# Mutational analysis of a minibinder against flagellar FliJ

The starting design is an 81-residue helical minibinder, modelled against the flagellar protein FliJ from Rhodobacterales with its first and fifth helices forming most of the contact surface. All structures and outcomes here are predictions, and none has been checked by experiment.

Target sequence: MTDYTQLATITEILLETELKRVRSHRQEVAALDLSLKQMDALREAALADGETVTARQQIGADTLWQGWLVQKRVELLRHMALAKAREDESLSHARRAFSRAQAAAALIGDQQRAARAKQMKTEADRLDALGTLRRVSSGDPA

Starting design: SALIFLQMALLELSKTPSGKKIAEKVINGEITLEEAKRLFSEVVSKSDWSEEKKEGTRKALEGLNEDSFEILRIFFKLASM

A model of the two together, with the target as the first chain:
């Protein structure tokens, strides 16, 4: 008799591990999305600012700031694309782990149904044998 | 704009040990607007910047209010990533 309980336990542990990875990658995607939104807010606030220092200082700082902002945005978008790819990969791994856990559970269920059917047949055969013995004992022709 | 100038000036200061410590406190919400103005002004005064740049930075710091201070916090957070 094959013991599927250990298989089910192992597949459940592996599934939990994969689900933790999915959660971690979703948190990373959410954090990067927030950072991109904050960058947009920073740009909007700077565009609305009317206060000035000397024109020469502002021109140089504006150029450096715009370069920094473009570079940072590209960097964040690259990290976002990688994070989304990792999330997609982790979802594929989780789906496979779930299918394996589901298959293990199905094997246990099949075993239990087969065992129950055999027990019911054994009891029915026992009752039939008792009835046969009673008929033979009481129905003996003289 | 004055906020853009200030952001880039303070980013430069944050590369020094003293400026980095102040920037980290701004990110973490550990200091108030007035404390930040005072601490950054001290670092600016001790810097080797031209007097024109020091004065421009001090003037930009005086112009900070709670709204622009929150923008500065966001800027430092993004820069630290």
């Amino acid at each position: 008799m094959t013991d599927y309980t250990q298989l089910a336990t192992i597949t459940e542990i592996l599934l939990e591990t994969e689900l933790k990875r999915v959660r971690s990658h979703r948190q990373e995607v959410a954090a990067l999305d927030l950072s991109l939104k904050q960058m947009d807010a920073l740009r909007e606030a700077a565009l609305a600012d009317g206060e000035t220092v000397t024109a020469r200082q502002q021109i140089g700082a504006d150029t450096l700031w715009q370069g920094w902002l473009v570079q940072k945005r590209v960097e964040l978008l690259r990290h976002m694309a990688l994070a989304k790819a990792r999330e997609d990969e982790s979802l594929s791994h989780a789906r496979r782990a779930f299918s394996r856990a589901q298959a293990a559970a199905a094997l246990i269920g099949d075993q239990q149904r087969a065992a129950r059917a055999k027990q019911m047949k054994t009891e029915a055969d026992r009752l039939d044998a008792l009835g046969t013995l009673r008929r033979v004992s009481s129905g003996d022709p003289a | 704009s004055a906020l853009i100038f200030l952001q880039m000036a303070l980013l430069e200061l944050s590369k020094t040990p003293s400026g980095k410590k102040i920037a980290e406190k701004v990110i973490n919400g550990e200091i108030t607007l007035e404390e930040a103005k005072r601490l950054f002004s001290e670092v600016v005064s001790k810097s080797d910047w031209s007097e024109e740049k020091k004065e421009g930075t001090r003037k930009a710091l005086e112009g900070l209010n709670e709204d622009s201070f929150e923008i500065l916090r966001i800027f430092f957070k993004l820069a630290s990533m």

Binder helix 1 sets I4, F5 and M8 against a largely nonpolar patch that includes target A46, V53, A61, L64 and W65, while binder Q7 hydrogen-bonds to W65. The binder's first three residues meet a target loop around D49. From helix 5, binder I71, I74, F75 and L78 cover target S35, Q38, M39, L42, A45 and W68, and the terminal M81 reaches target K72 and L76. Binder E52 adds a salt bridge to target R56.

Each step mutates the best design so far, called the template, and is compared with it.

## Step 1: I4->M and F75->M

The pair I4->M and F75->M is predicted to be severely damaging. In the template, binder I4 lies among target A46, A61 and W65, and F75 rests on target L42 and W68. The variant yields no reliable pose. Flexible methionines may fill these sites less well than a branched chain and a ring, though the two effects cannot be separated.

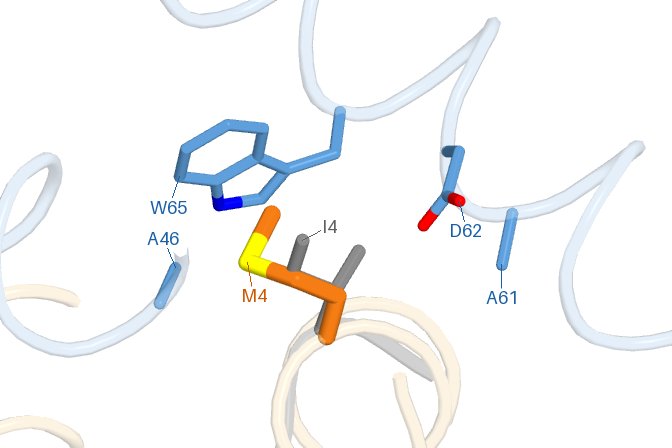
Binder I4->M, laid onto the template's pose beside target A46, A61, D62 and W65, with the old side chain gray, the new one orange and target residues blue. Here and below, any dashes link polar atoms that lie close in one sampled model; the description keeps to bonds found in a majority of the models.

## Step 2: I4->W and M8->W

With I4->W and M8->W, the design underperforms greatly in silico and cannot be placed with confidence. Both original side chains touch target W65, and binder M8 also meets target L64. Two indole rings one helical turn apart probably crowd this patch.

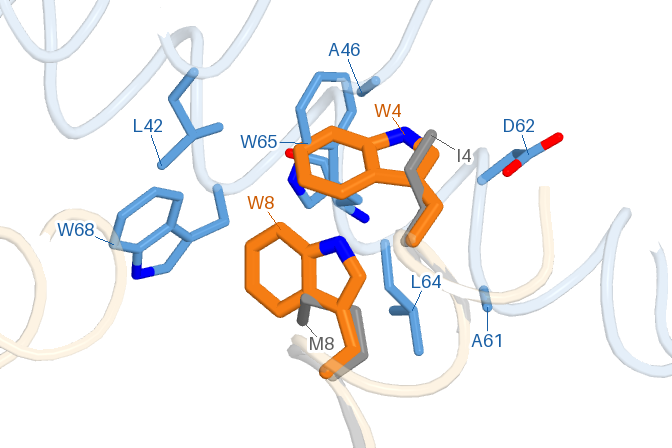
Binder I4->W and M8->W, laid onto the template's pose near target A61, L64, W65 and W68.

## Step 3: L13->A

L13->A is predicted to be damaging. Binder L13, in helix 1, has no stable contact with FliJ, yet the variant's pose becomes uncertain. Interface contacts do not explain this; the leucine may support the binder's own fold.

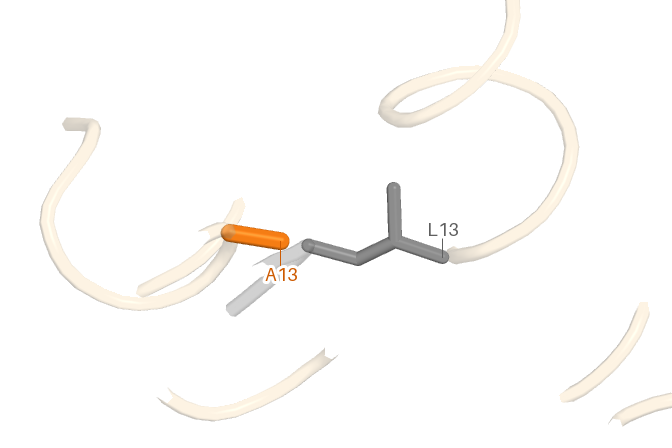
Binder L13->A, with no target residue close enough to draw.

## Step 4: L11->M and I71->N

With L11->M and I71->N, the design outperforms the starting sequence in silico and becomes the template. Binder L11 only grazes target W68, whereas M11 packs against it, plausibly through its longer reach. In helix 5, I71 lay on target A45, and the polar N71 meets target L42 instead. Either mutation could account for the gain.

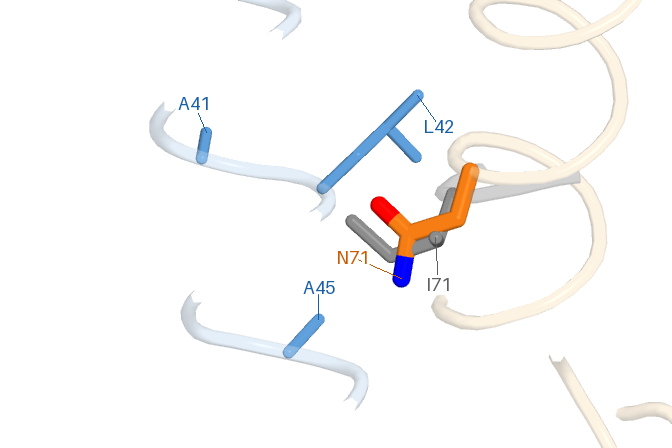
Binder I71->N beside target A41, L42 and A45.

## Step 5: I4->V and M8->F

Combining I4->V with M8->F is predicted to be damaging. The shorter binder V4 retains target A61 and W65 but loses A46 and D62. Binder F8 keeps target L64 and W65 and adds W68, while binder M11 loses that same tryptophan. The new ring may therefore displace an existing contact.

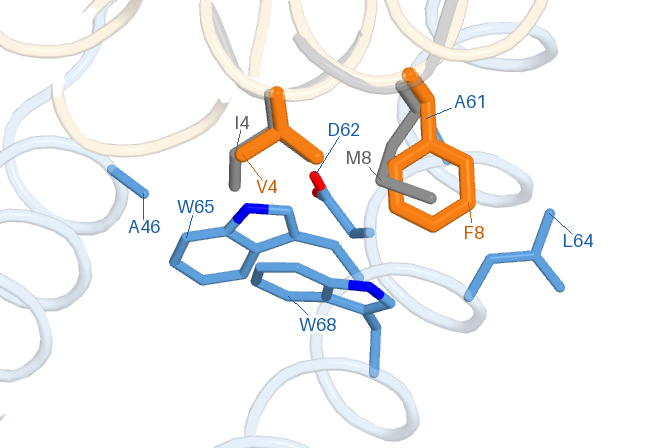
Binder I4->V and M8->F among target A46, A61, D62, L64, W65 and W68.

## Step 6: S1->H and E52->A

The variant carrying S1->H and E52->A underperforms in silico. Binder H1 gives up the serine's hydrogen bond to target D49, bonding instead to target Q58 and the backbone of A46. In binder helix 4, A52 loses the backbone hydrogen bond to target Q57, and the negative charge is gone too. The new bonds apparently do not make up for these losses.

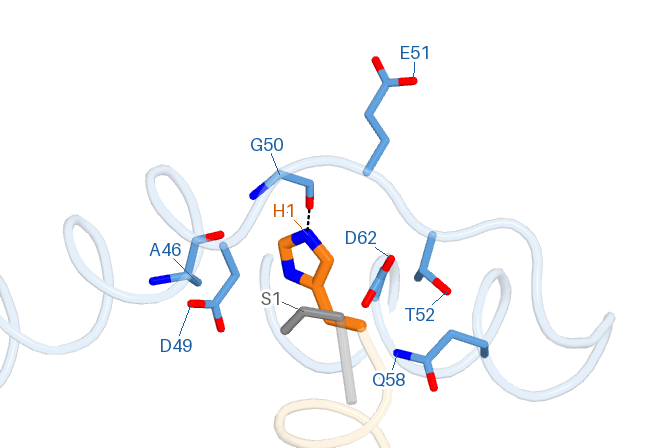
Binder S1->H near target A46, D49, Q58 and D62.

## Step 7: A2->V and F75->W

A2->V and F75->W are together predicted to be damaging. Binder V2 exchanges target T52 for E51 and V53, with backbone hydrogen bonds to the loop, and binder W75 adds target W65 to the phenylalanine's partners. However, binder S1 loses its hydrogen bond to target D49. The added contacts may come at the cost of a poorer fit at the N-terminus.

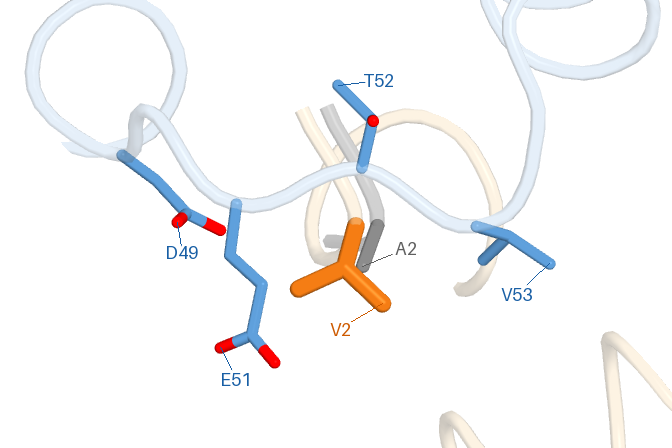
Binder A2->V beside target D49, E51, T52 and V53.

## Step 8: S1->H and A2->S

Pairing S1->H with A2->S gives a design that underperforms in silico. Binder S1 no longer supplies its hydrogen bond to target D49, A2's packing on target T52 disappears, and both replacements merely brush the target. A looser hold on the loop is the likely cause.

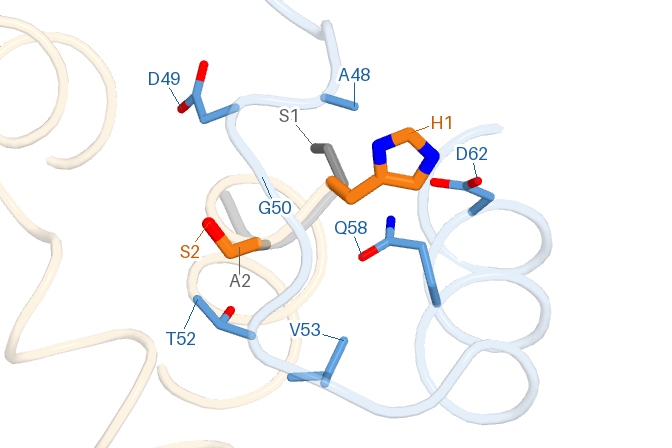
Binder S1->H and A2->S near target D49, G50, T52 and Q58.

## Step 9: L3->Y and I74->Y

The predicted effect of L3->Y with I74->Y is damaging. Binder Y3 keeps its backbone bond to target D49 and gains packing on A45, A46 and D49. In helix 5, Y74 retains target Q38 but loses L42, and binder L78 leaves target S35. Poorer seating of that helix may outweigh the added packing.

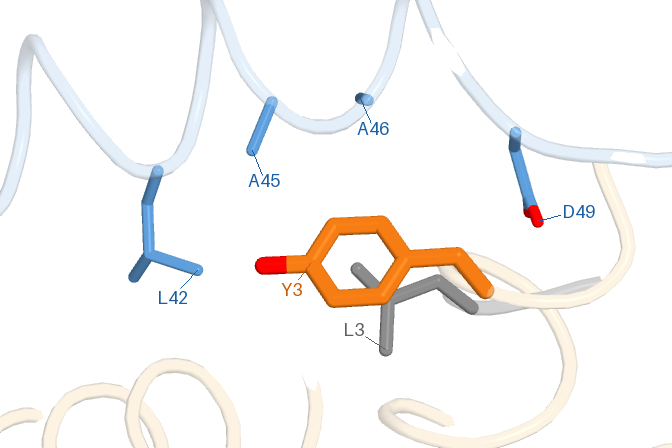
Binder L3->Y beside target L42, A45, A46 and D49.

## Step 10: L3->M and L78->A

The L3->M and L78->A variant underperforms by a wide margin in silico, leaving no dependable pose. In the template, binder L78 spans target S35, M39 and W68, which alanine is too short to do. Since binder L3 acts through its backbone, the truncation is the likelier cause, although it is not tested alone.

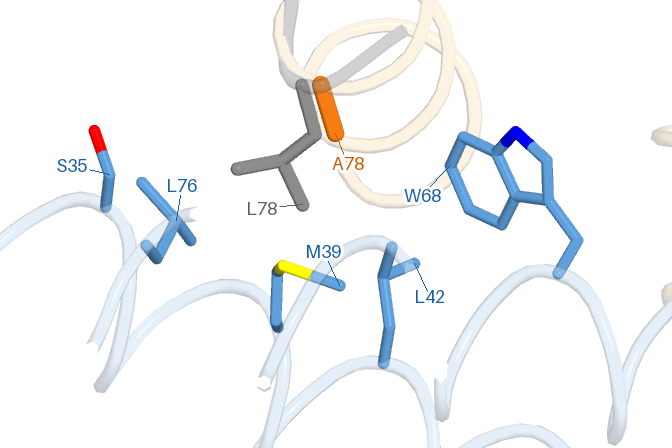
Binder L78->A among target S35, M39, L42, W68 and L76.

## Step 11: A79->G

A79->G is predicted to be damaging. Either residue only skims target W68 and K72, and binder L3 even gains packing on target D49, so the contacts offer little explanation. Glycine's low helix propensity may loosen the end of helix 5.

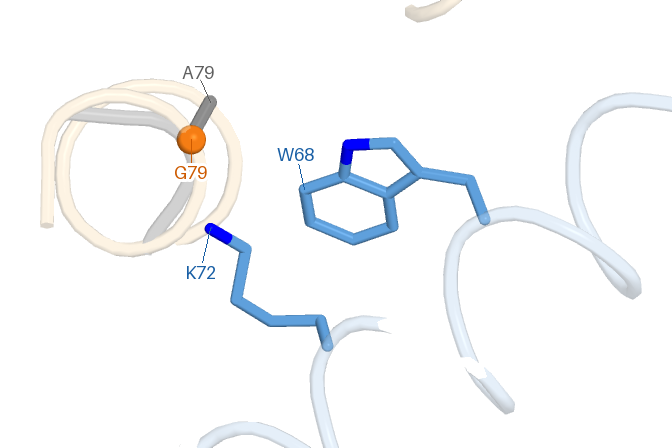
Binder A79->G near target W68 and K72.

## Step 12: M8->F

On its own, M8->F underperforms severely in silico. Binder M8 fits against target L64 and W65, whereas the variant has no trustworthy placement. The same mutation cost less alongside I4->V in step 5, suggesting that a smaller neighbour leaves some room for the rigid ring.

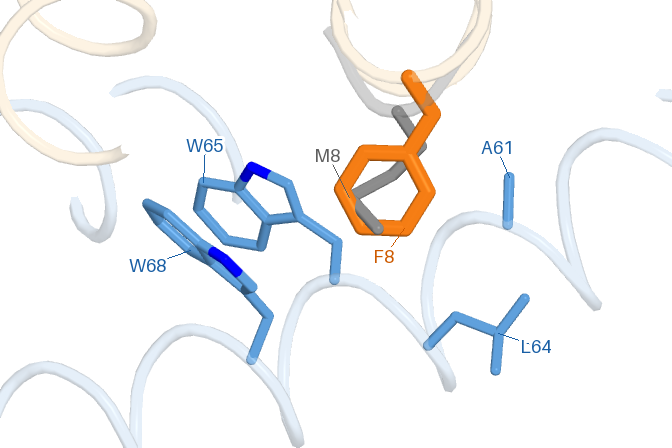
Binder M8->F beside target A61, L64, W65 and W68.

## Step 13: K21->E and F69->Y

K21->E with F69->Y is predicted to be advantageous, and both enter the template. Neither binder position, in helices 2 and 5 respectively, touches FliJ consistently before or after, so contacts do not explain the gain. The charge reversal or the added hydroxyl might benefit the binder's own structure.

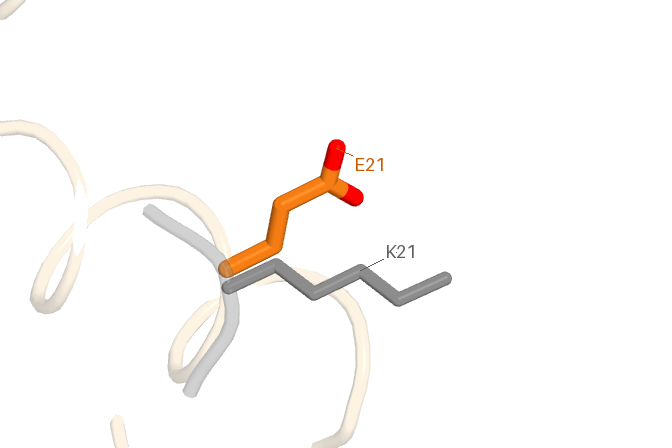
Binder K21->E, with no target residue near enough to show.

## Step 14: A2->W and L3->E

With A2->W and L3->E, the variant underperforms in silico. In the current template, binder A2 and L3 both make backbone hydrogen bonds to target D49, and A2 makes another to target E51. The replacements keep only glancing contacts, and binder L78 loses target W68, although F75 gains target W65. Tryptophan's bulk, or repulsion between glutamate and the acidic loop, could be responsible.

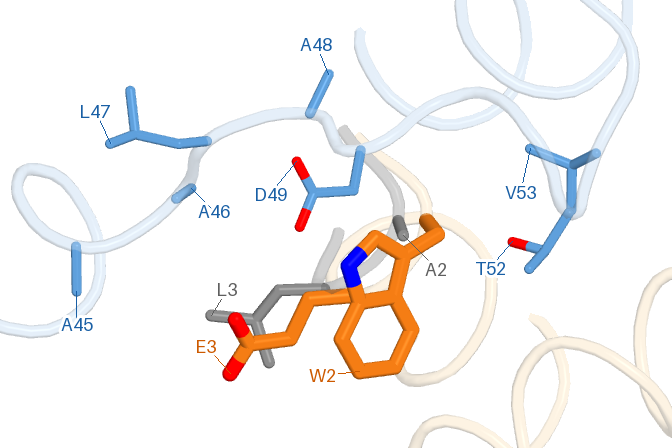
Binder A2->W and L3->E near target A45, D49, T52 and V53.

## Step 15: L78->V and A79->G

Together, L78->V and A79->G are predicted to be highly damaging. Binder V78 touches target W68 and K72 but loses S35, M39 and the backbone bond to K72. Binder K77 also loses a hydrogen bond to target Q38, while position 79 remains peripheral. A79->G alone cost less on an earlier template, so the shorter, β-branched valine probably adds to the harm.

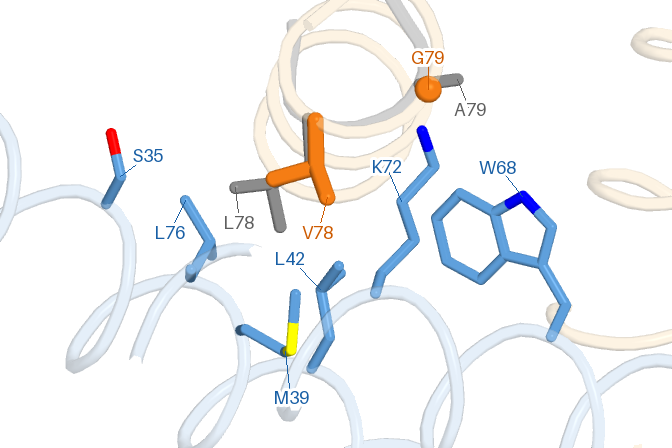
Binder L78->V and A79->G near target S35, M39, W68 and K72.

## Step 16: Q7->M

Q7->M outperforms the template in silico and is retained. Binder Q7 hydrogen-bonded to target W65, whereas M7 packs on both W65 and L42. Binder M8 gains target A61 and F75 gains target W65. Binder S1 and I4 release target D62, with S1 now bonding to the backbone of target A46. A nonpolar chain seems to suit this hydrophobic site better than an amide.

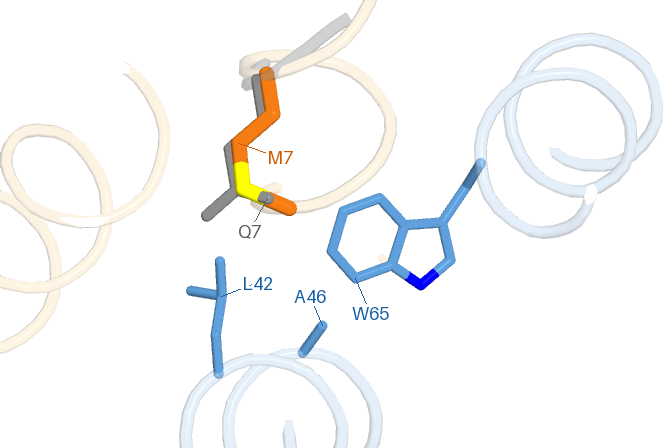
Binder Q7->M beside target L42, A46 and W65.

## The resulting design and the preferences of FliJ

The best design comes from step 16. It carries Q7->M, L11->M, K21->E, F69->Y and I71->N, and far outperforms the start in silico, with a confidently predicted interface.

Final design: SALIFLMMALMELSKTPSGKEIAEKVINGEITLEEAKRLFSEVVSKSDWSEEKKEGTRKALEGLNEDSYENLRIFFKLASM

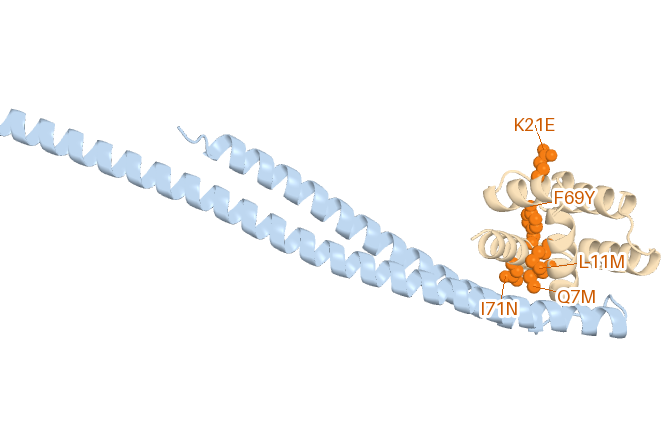
The final complex, with the target pale blue, the binder pale orange and side chains that differ from the start as orange spheres.

The predictions favor a closely fitted nonpolar face over target L42, A61, W65 and W68. On binder helix 1, this means isoleucine at 4, phenylalanine at 5 (never varied) and flexible methionines at 7, 8 and 11. Helix 5 contributes phenylalanine at 75 and a leucine at 78 long enough to reach target S35 and M39. At the target's D49 loop, the favored designs keep small binder residues at 1 and 2 and leucine at 3. They also retain binder E52 opposite target R56.

The predictions disfavor aromatic rings at binder position 8, shorter side chains at 13 and 78, and glycine at 79. Added bulk at 1 to 4, 74 or 75 and an acid at 3 also appear unfavorable, though that evidence, like that for 78, comes from paired mutations.